# Interface swaps in a minibinder against a DUF7522 family protein

The target is a DUF7522 family protein from Haladaptataceae.

Target sequence: MRERVNRLADELKTELGDDIHGVFYGDFVHADYSVSYLHEGVQESFTPAEIRTLVDVVVDEQIVPHDHDELTHLLGDLDFTIRSFENSTHFLVWNSMENEGVFVGTSSDPTCFTPTVAALHSLVLHD

Starting binder sequence: SEENRRKIRELRSEVKFYLEIYAQQHPDQFDDYIDFADRFLEAIDEGDVEALEDLVEEADEFEASEEVQEFLEDQVEEYEELLQ

Folding the sequences together gives this model.
Amino acid sequence: MRERVNRLADELKTELGDDIHGVFYGDFVHADYSVSYLHEGVQESFTPAEIRTLVDVVVDEQIVPHDHDELTHLLGDLDFTIRSFENSTHFLVWNSMENEGVFVGTSSDPTCFTPTVAALHSLVLHD
Amino acid sequence: SEENRRKIRELRSEVKFYLEIYAQQHPDQFDDYIDFADRFLEAIDEGDVEALEDLVEEADEFEASEEVQEFLEDQVEEYEELLQ
């Protein structure tokens, strides 16, 4: 997991430059996750406590509900979610069976969508 | 108790997160911070308070910032309370 996510983070740094804000991975339900990348500007603007609170809140809203039996039965498993805010876009790949996922934060620039989705989709296919 | 075990898991994840952030902030010491974090978390997992106290002293020796040292001291104090 760590090596694959670190390669994803390196790819996104190359493709997005300063528009990639952070890459986190692990068990977000139990708050047992790691930091693969954090942009210097985020580190200058927020304390570690504020960054953790932000990630926990944003991810919790995107994890719940992955156990919607009706949708899963009709459409299959939910692969990932995207939430775009005025100042940032948040991507989550979540595996509820393993309690494991990857969270990527970018700027709100829509040019971030395709490279980020492509990188995350490649990660999901290898699972 | 079950509540204390839950609080220990939360403390462990917070220590892991903060030390990984500090590693990002000190790229010239990144490997040192990651290795330290791994050993600190192992000591938590083993319930080894003496090892945690030794690791706090080690952070001072490799010149971890005052913020990091204060954070670690606070976490060890909280951990000791949760073991009682």

All structures and binding outcomes described here are computed predictions, not measurements.

## Round 1: Y18D/I21A

In the binder's first helix, Tyr18 rests against target Pro48 and Ala49 and hydrogen-bonds to the Ala49 backbone, while Ile21 contacts target Val35, Leu38 and Pro48. Swapping both for smaller residues leaves predicted binding about the same, so the starting design stays.

Both new residues touch target Pro48, and Asp18 forms a salt bridge with target Arg52. This charge pair may offset the lost packing and hydrogen bonds.

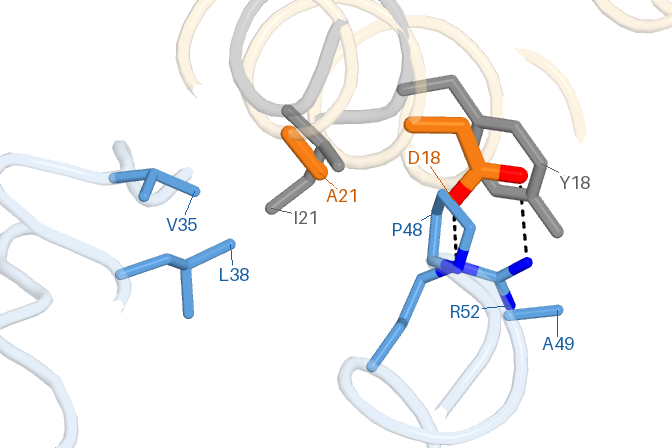
Y18D/I21A, with old side chains in gray, new ones in orange, and target Val35, Leu38, Pro48, Ala49 and Arg52 in blue. These views use one predicted model apiece and draw its polar contacts as dashes; only those that persist from model to model count as bonds in the text.

## Round 2: F17K/Y18F

Binder Phe17 sits among target Phe24, Tyr33, Val35, Ile51 and Arg52, and its neighbor Tyr18 meets target Pro48 and Ala49. The swaps give a predicted loss and are dropped.

The variant cannot be placed reliably on the target. Lysine probably suits this largely hydrophobic pocket poorly, especially beside an arginine, although removal of the Tyr18 hydroxyl may also contribute.

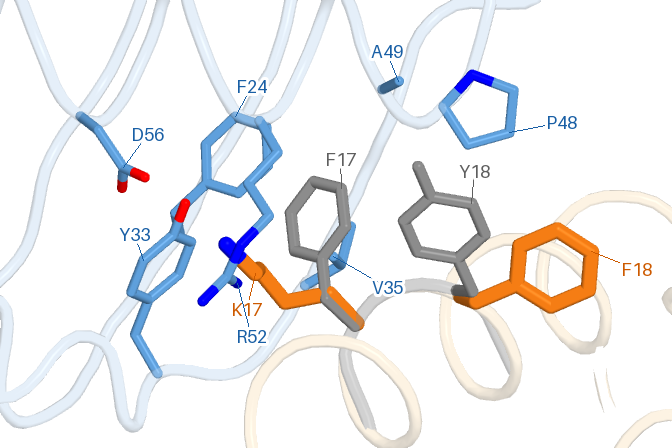
F17K/Y18F laid onto the earlier design's pose, near target Phe24, Tyr33, Val35, Pro48 and Arg52.

## Round 3: K16E/Q24N

Binder Lys16 forms a salt bridge with target Asp32 and a hydrogen bond with Ser34. Binder Gln24 lies against target Val35 and Tyr37 and hydrogen-bonds to the Ser36 backbone. This variant is predicted to bind more weakly and is set aside.

Its bound position is uncertain. Glu16 would likely repel target Asp32, and the shorter Asn24 may not reach the strand backbone.

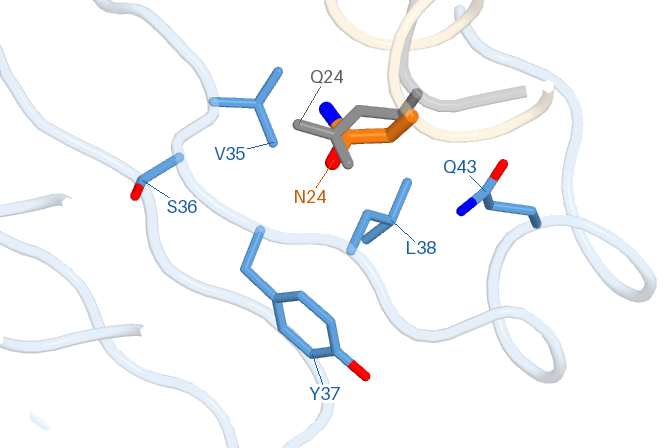
Q24N beside target Val35, Ser36, Tyr37, Leu38 and Gln43.

## Round 4: Q25G

Binder Gln25, late in the first helix, only grazes target Gln43. Removing its side chain makes no appreciable difference to predicted binding, and the swap is not kept.

The Gly25 backbone hydrogen-bonds to target Gln43, and the binder's Ser13 backbone to target Arg52. The glutamine side chain appears dispensable here.

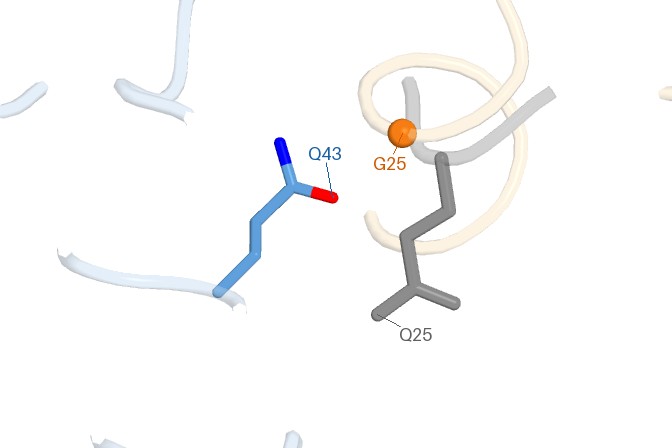
Q25G next to target Gln43.

## Round 5: E10R/S13A

On the binder's first helix, Glu10 has no stable target contact, while Ser13 hydrogen-bonds to target Arg52 and the Ala31 backbone. The result is a predicted gain, making this the best design so far.

Ala13 rests against target Asp32, the binder's Gln25 backbone gains a hydrogen bond to target Gln43, and Arg10 finds no lasting partner. Alanine may stabilize the helix, and arginine may complement the target's net negative charge, but neither effect is isolated.

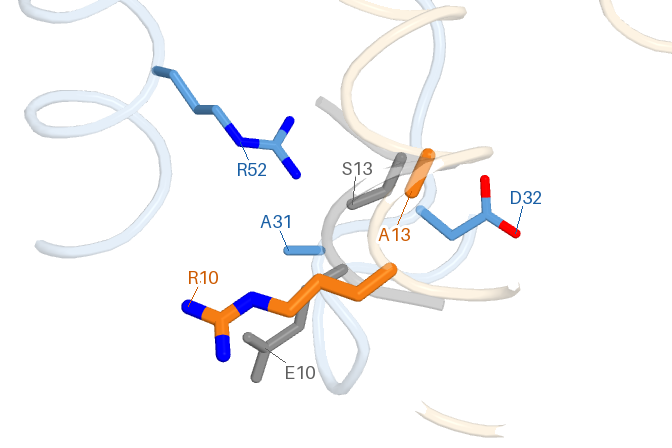
E10R/S13A with target Ala31, Asp32 and Arg52.

## Round 6: E14R/Q24E

Binder Glu14 lightly brushes target Arg52. Binder Gln24 contacts target Val35, Tyr37 and Leu38 and hydrogen-bonds to the Ser36 backbone. Against the best design so far, the pair brings a large predicted loss and is discarded.

No dependable complex emerges. Arg14 may repel target Arg52, while glutamate at binder position 24 would bring charge to a partly hydrophobic surface and could not donate a hydrogen bond as glutamine can.

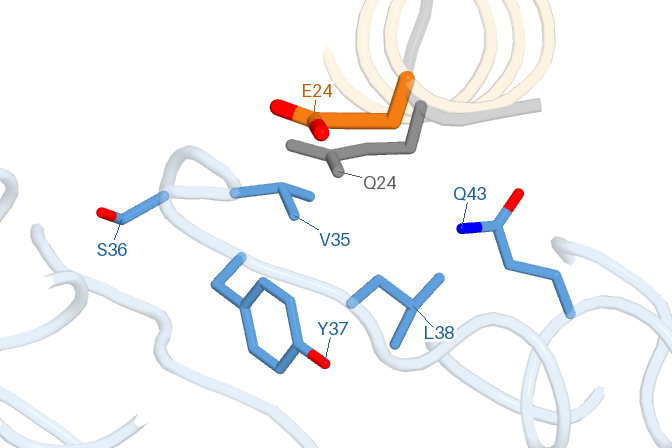
Q24E alongside target Val35, Ser36, Tyr37 and Leu38.

## Round 7: A13S/Q24N

Binder Ala13 touches target Asp32, and binder Gln24 lies along the target strand from Val35 to Leu38. With serine restored and the amide shortened, the design is predicted to bind far more weakly. Neither swap is retained.

The new contacts are unresolved. Asn24 also accompanies the loss in round 3, suggesting that reach matters there, but the return to serine may undo part of the round 5 gain.

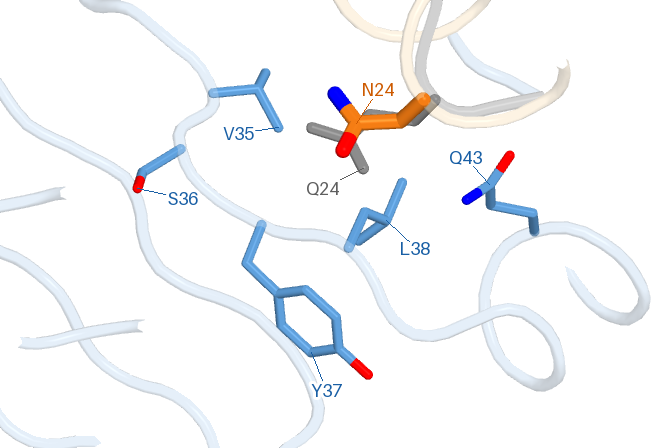
Q24N with target Val35 through Leu38 and Gln43.

## Round 8: K16Y/E20D

Binder Lys16 pairs with target Asp32. Binder Glu20 forms a salt bridge with target Arg2, lies against Ser34 and Val35, and hydrogen-bonds to Ser34 and the Val35 backbone. A large predicted loss follows, leaving the best design so far unchanged.

The variant has no well-defined binding mode. Aspartate keeps the charge but may be too short for glutamate's hydrogen bonds, and tyrosine cannot replace lysine's salt bridge. Either could account for the loss.

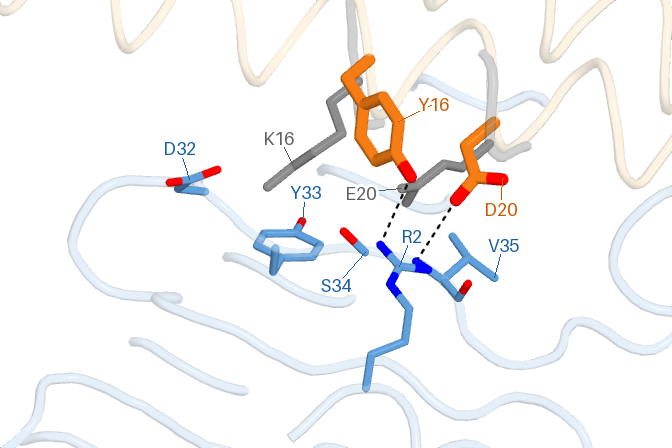
K16Y/E20D near target Arg2, Asp32, Ser34 and Val35.

## Round 9: Y18D/I21A

The round 1 swaps return in a binder carrying E10R/S13A. Here binder Tyr18 touches target Pro48 and Ala49, and binder Ile21 touches target Val35 and Pro48. The variant is predicted to bind more tightly and becomes the best design so far.

Asp18 again forms a salt bridge with target Arg52, and both new residues contact Pro48. The trade may cost less now, because Tyr18 already lacks its hydrogen bond and Ile21 its contact with target Leu38.

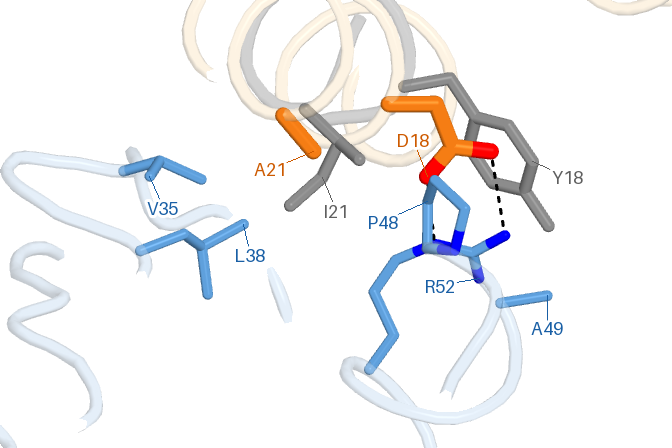
Y18D/I21A among target Val35, Leu38, Pro48, Ala49 and Arg52.

## Round 10: F17Y/Q25G

Binder Phe17 nestles among target Phe24, Tyr33, Val35, Pro48, Ile51 and Arg52, while binder Gln25 leans on target Gln43. The swaps produce a large predicted loss and are not adopted.

The binder's placement becomes unreliable. Because Q25G alone is neutral in round 4, Tyr17 is the likelier cause: its hydroxyl may find neither room nor a hydrogen-bond partner in the pocket.

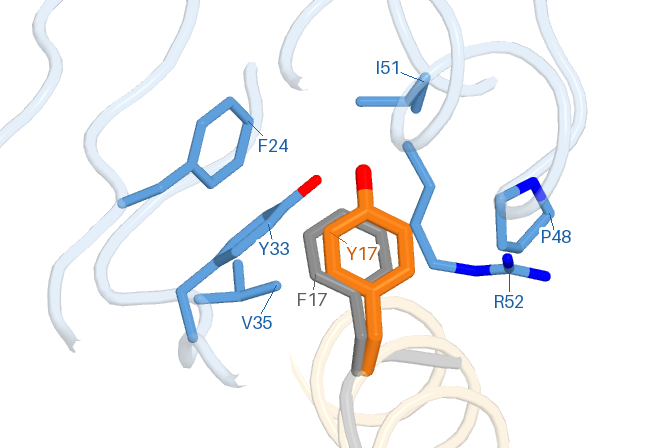
F17Y laid onto the earlier design's pose, among target Phe24, Tyr33, Val35, Pro48, Ile51 and Arg52.

## Round 11: E14D/F17Q

Binder Glu14 now lies against target Arg52 in a salt bridge, and binder Phe17 occupies the adjoining hydrophobic pocket. This pair of swaps is predicted to weaken binding greatly and is dropped.

No trustworthy contacts can be assigned. Glutamine probably replaces the aromatic ring's packing poorly, and the shorter Asp14 may fall short of the arginine.

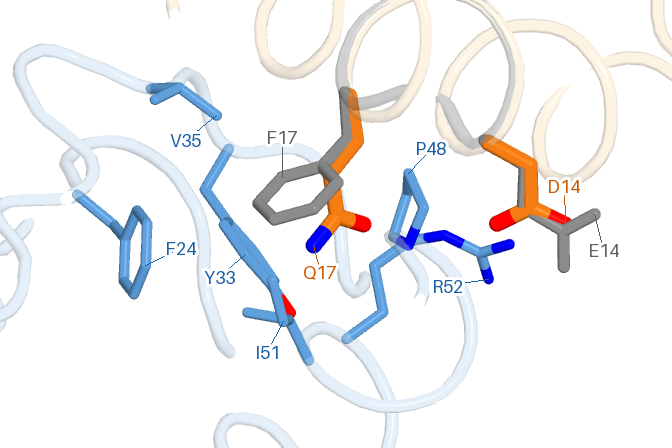
E14D/F17Q superimposed on the earlier design's pose, with target Phe24, Tyr33, Val35, Ile51 and Arg52.

## Round 12: A13E/E14D

Binder Ala13 sits against target Asp32, and binder Glu14 pairs with target Arg52. The outcome is a large predicted loss, so the round 9 design stands.

The modelled complex is too uncertain to interpret. Glu13 would plausibly repel target Asp32. Asp14 also features in the round 11 loss, but it is not tested alone in either round.

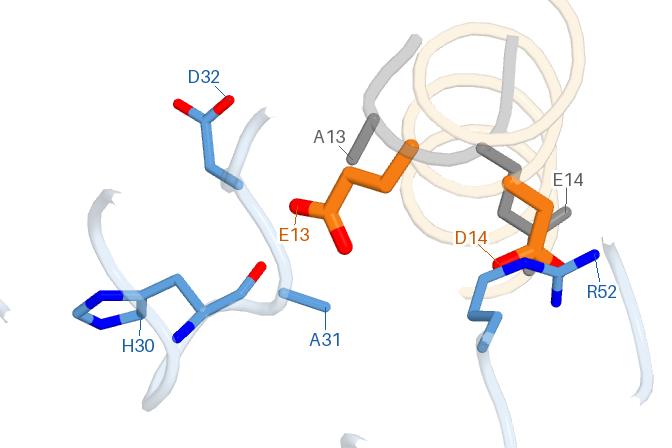
A13E/E14D near target His30, Ala31, Asp32 and Arg52.

## Round 13: Q25G

Binder Gln25, which rests against target Gln43, is again swapped for glycine on its own. This yields a predicted gain, and Gly25 joins the best design so far.

Its backbone hydrogen-bonds to target Gln43, and binder Gln24 adds a hydrogen bond to the target's Leu38 backbone. Losing the side chain may let the helix settle closer. Since the same swap is neutral in round 4, the benefit seems to depend on the swaps adopted in between.

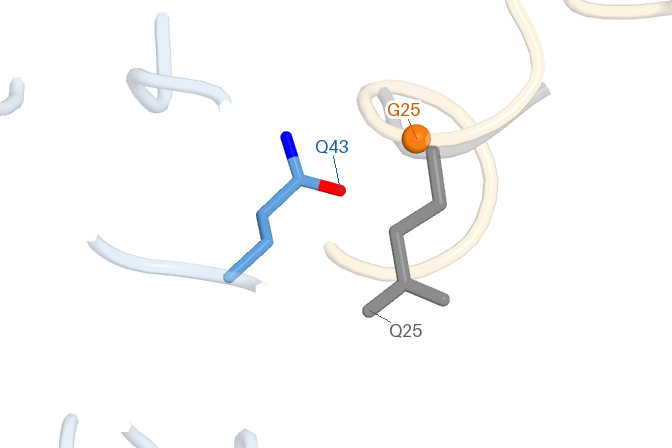
Q25G beside target Gln43.

## Round 14: A21V/Q24F

Binder Ala21 touches target Pro48. Binder Gln24 contacts target Val35, Tyr37 and Leu38 and hydrogen-bonds to the Ser36 and Leu38 backbones. The bulkier variant is predicted to bind more weakly and is not kept.

Val21 reaches target Leu38, Pro48 and Ile51, and binder Phe24 covers target Val35 through Leu38 without glutamine's hydrogen bonds. Binder Phe17 loses contact with target Pro48, suggesting that the added bulk disturbs the pocket fit.

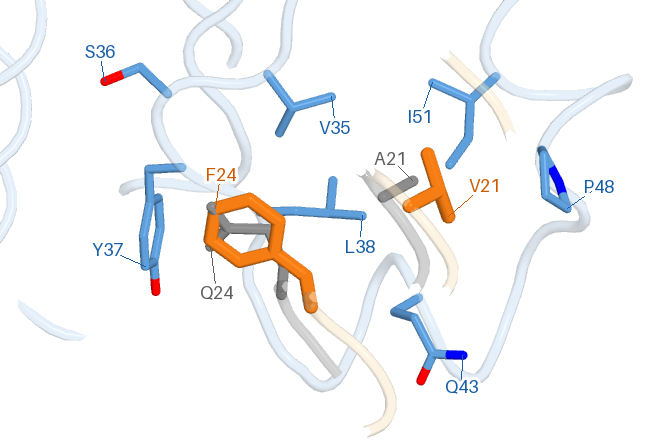
A21V/Q24F with target Val35 through Leu38, Pro48 and Ile51.

## Round 15: Y22L/E67Y

Binder Tyr22 lies against target Pro48, whereas Glu67, in the binder's fourth helix, has no persistent target contact. Together the swaps give a predicted loss and are set aside.

Leu22 does not hold the proline contact, and Tyr67 only skims target Thr47, Pro48 and Ala49. Aromatic rings often stack well on proline, so losing Tyr22 may cost more than Tyr67 returns.

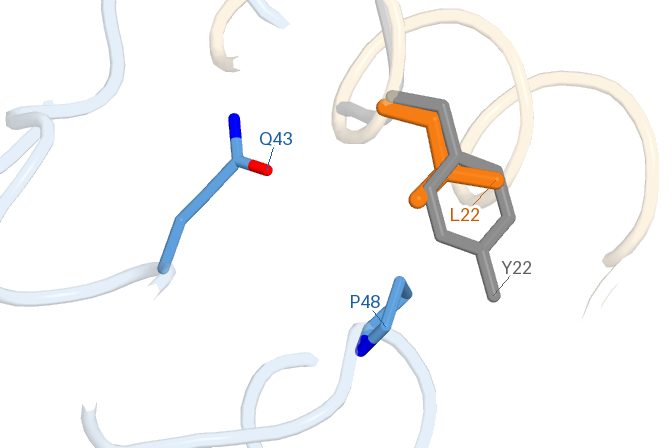
Y22L near target Gln43 and Pro48.

## Round 16: Q24F/A37K

Binder Gln24 lies along target Val35 through Leu38, hydrogen-bonded to that strand's backbone. Ala37, in the binder's second helix, makes no regular contact with the target. The variant is predicted to bind more tightly and becomes the best design so far.

Binder Phe24 spreads over the same strand, and its backbone hydrogen-bonds to target Gln43. Ring packing may compensate for glutamine's lost bonds when binder position 21 stays small, which would implicate Val21 in round 14. Lys37 has no steady target partner, but it could contribute through charge or binder stability.

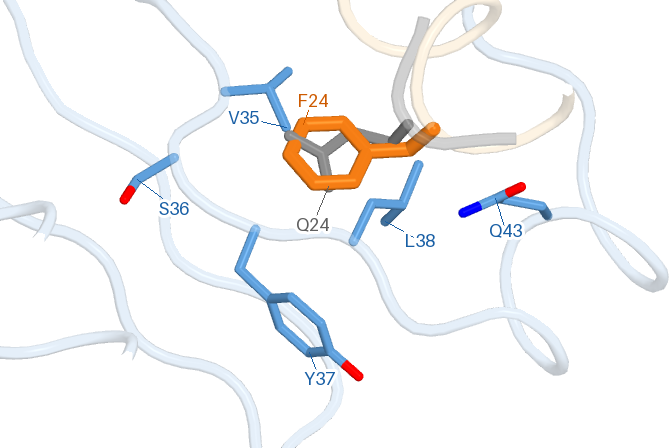
Q24F beside target Val35, Ser36, Tyr37, Leu38 and Gln43.

## Round 17: D18Y

Binder Asp18 touches target Pro48 and forms a salt bridge with Arg52. Restoring the original tyrosine causes a predicted loss, so aspartate stays.

Tyr18 keeps the proline contact, but target Arg52 loses its salt bridges to both binder position 18 and binder Glu14. This single swap supports a role for Asp18 itself, perhaps in holding the arginine where both acids can reach it.

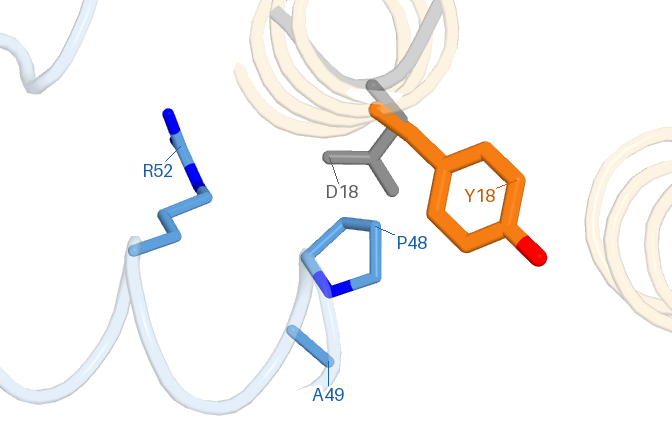
D18Y with target Pro48, Ala49 and Arg52.

## The final design

The best design overall comes from round 16 and carries E10R/S13A/Y18D/I21A/Q24F/Q25G/A37K. It is predicted to bind far more tightly than the starting design, and its interface is modelled with confidence.

Final binder sequence: SEENRRKIRRLRAEVKFDLEAYAFGHPDQFDDYIDFKDRFLEAIDEGDVEALEDLVEEADEFEASEEVQEFLEDQVEEYEELLQ

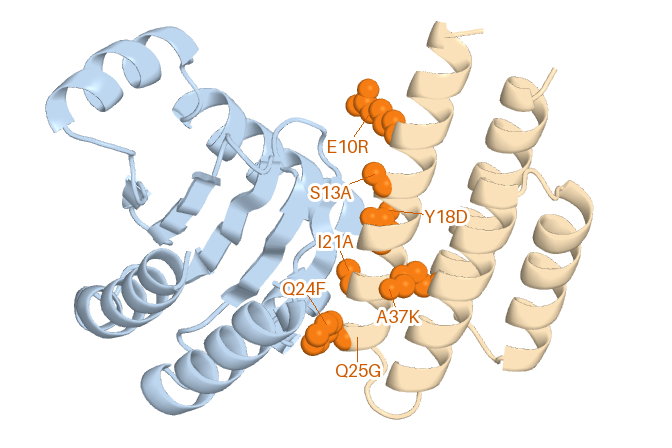
The whole final complex, with the target in pale blue, the binder in pale orange and side chains that differ from the start as orange spheres.

## What this target wants from a binder

The predictions favor an interface carried by the binder's first helix. At its center, Phe17 fills the pocket formed by target Phe24, Tyr33, Val35, Pro48, Ile51 and Arg52, while the binder's acidic Glu14 and Asp18 pair with that arginine. Along the target strand, the favored binder residues are a positive Lys16 facing target Asp32, a Glu20 long enough to reach the target's Val35 backbone, and a broad Phe24 over target Val35 through Leu38, where glutamine also serves. Binder Tyr22 adds a ring against target Pro48.

Small residues are favored around these contacts: binder Ala13, Ala21 and Gly25, the last using its backbone to meet target Gln43. Context matters, as Y18D/I21A and Q25G give predicted gains only after other swaps are in place.

The predictions disfavor variants with polar or charged groups at binder position 17, like charges facing target Asp32 or Arg52, shorter side chains at binder positions 14, 20 or 24, or added bulk at 21 together with 24. These cautions come from paired swaps, so each is an inference. The clearest single comparison favors keeping aspartate over tyrosine at binder position 18.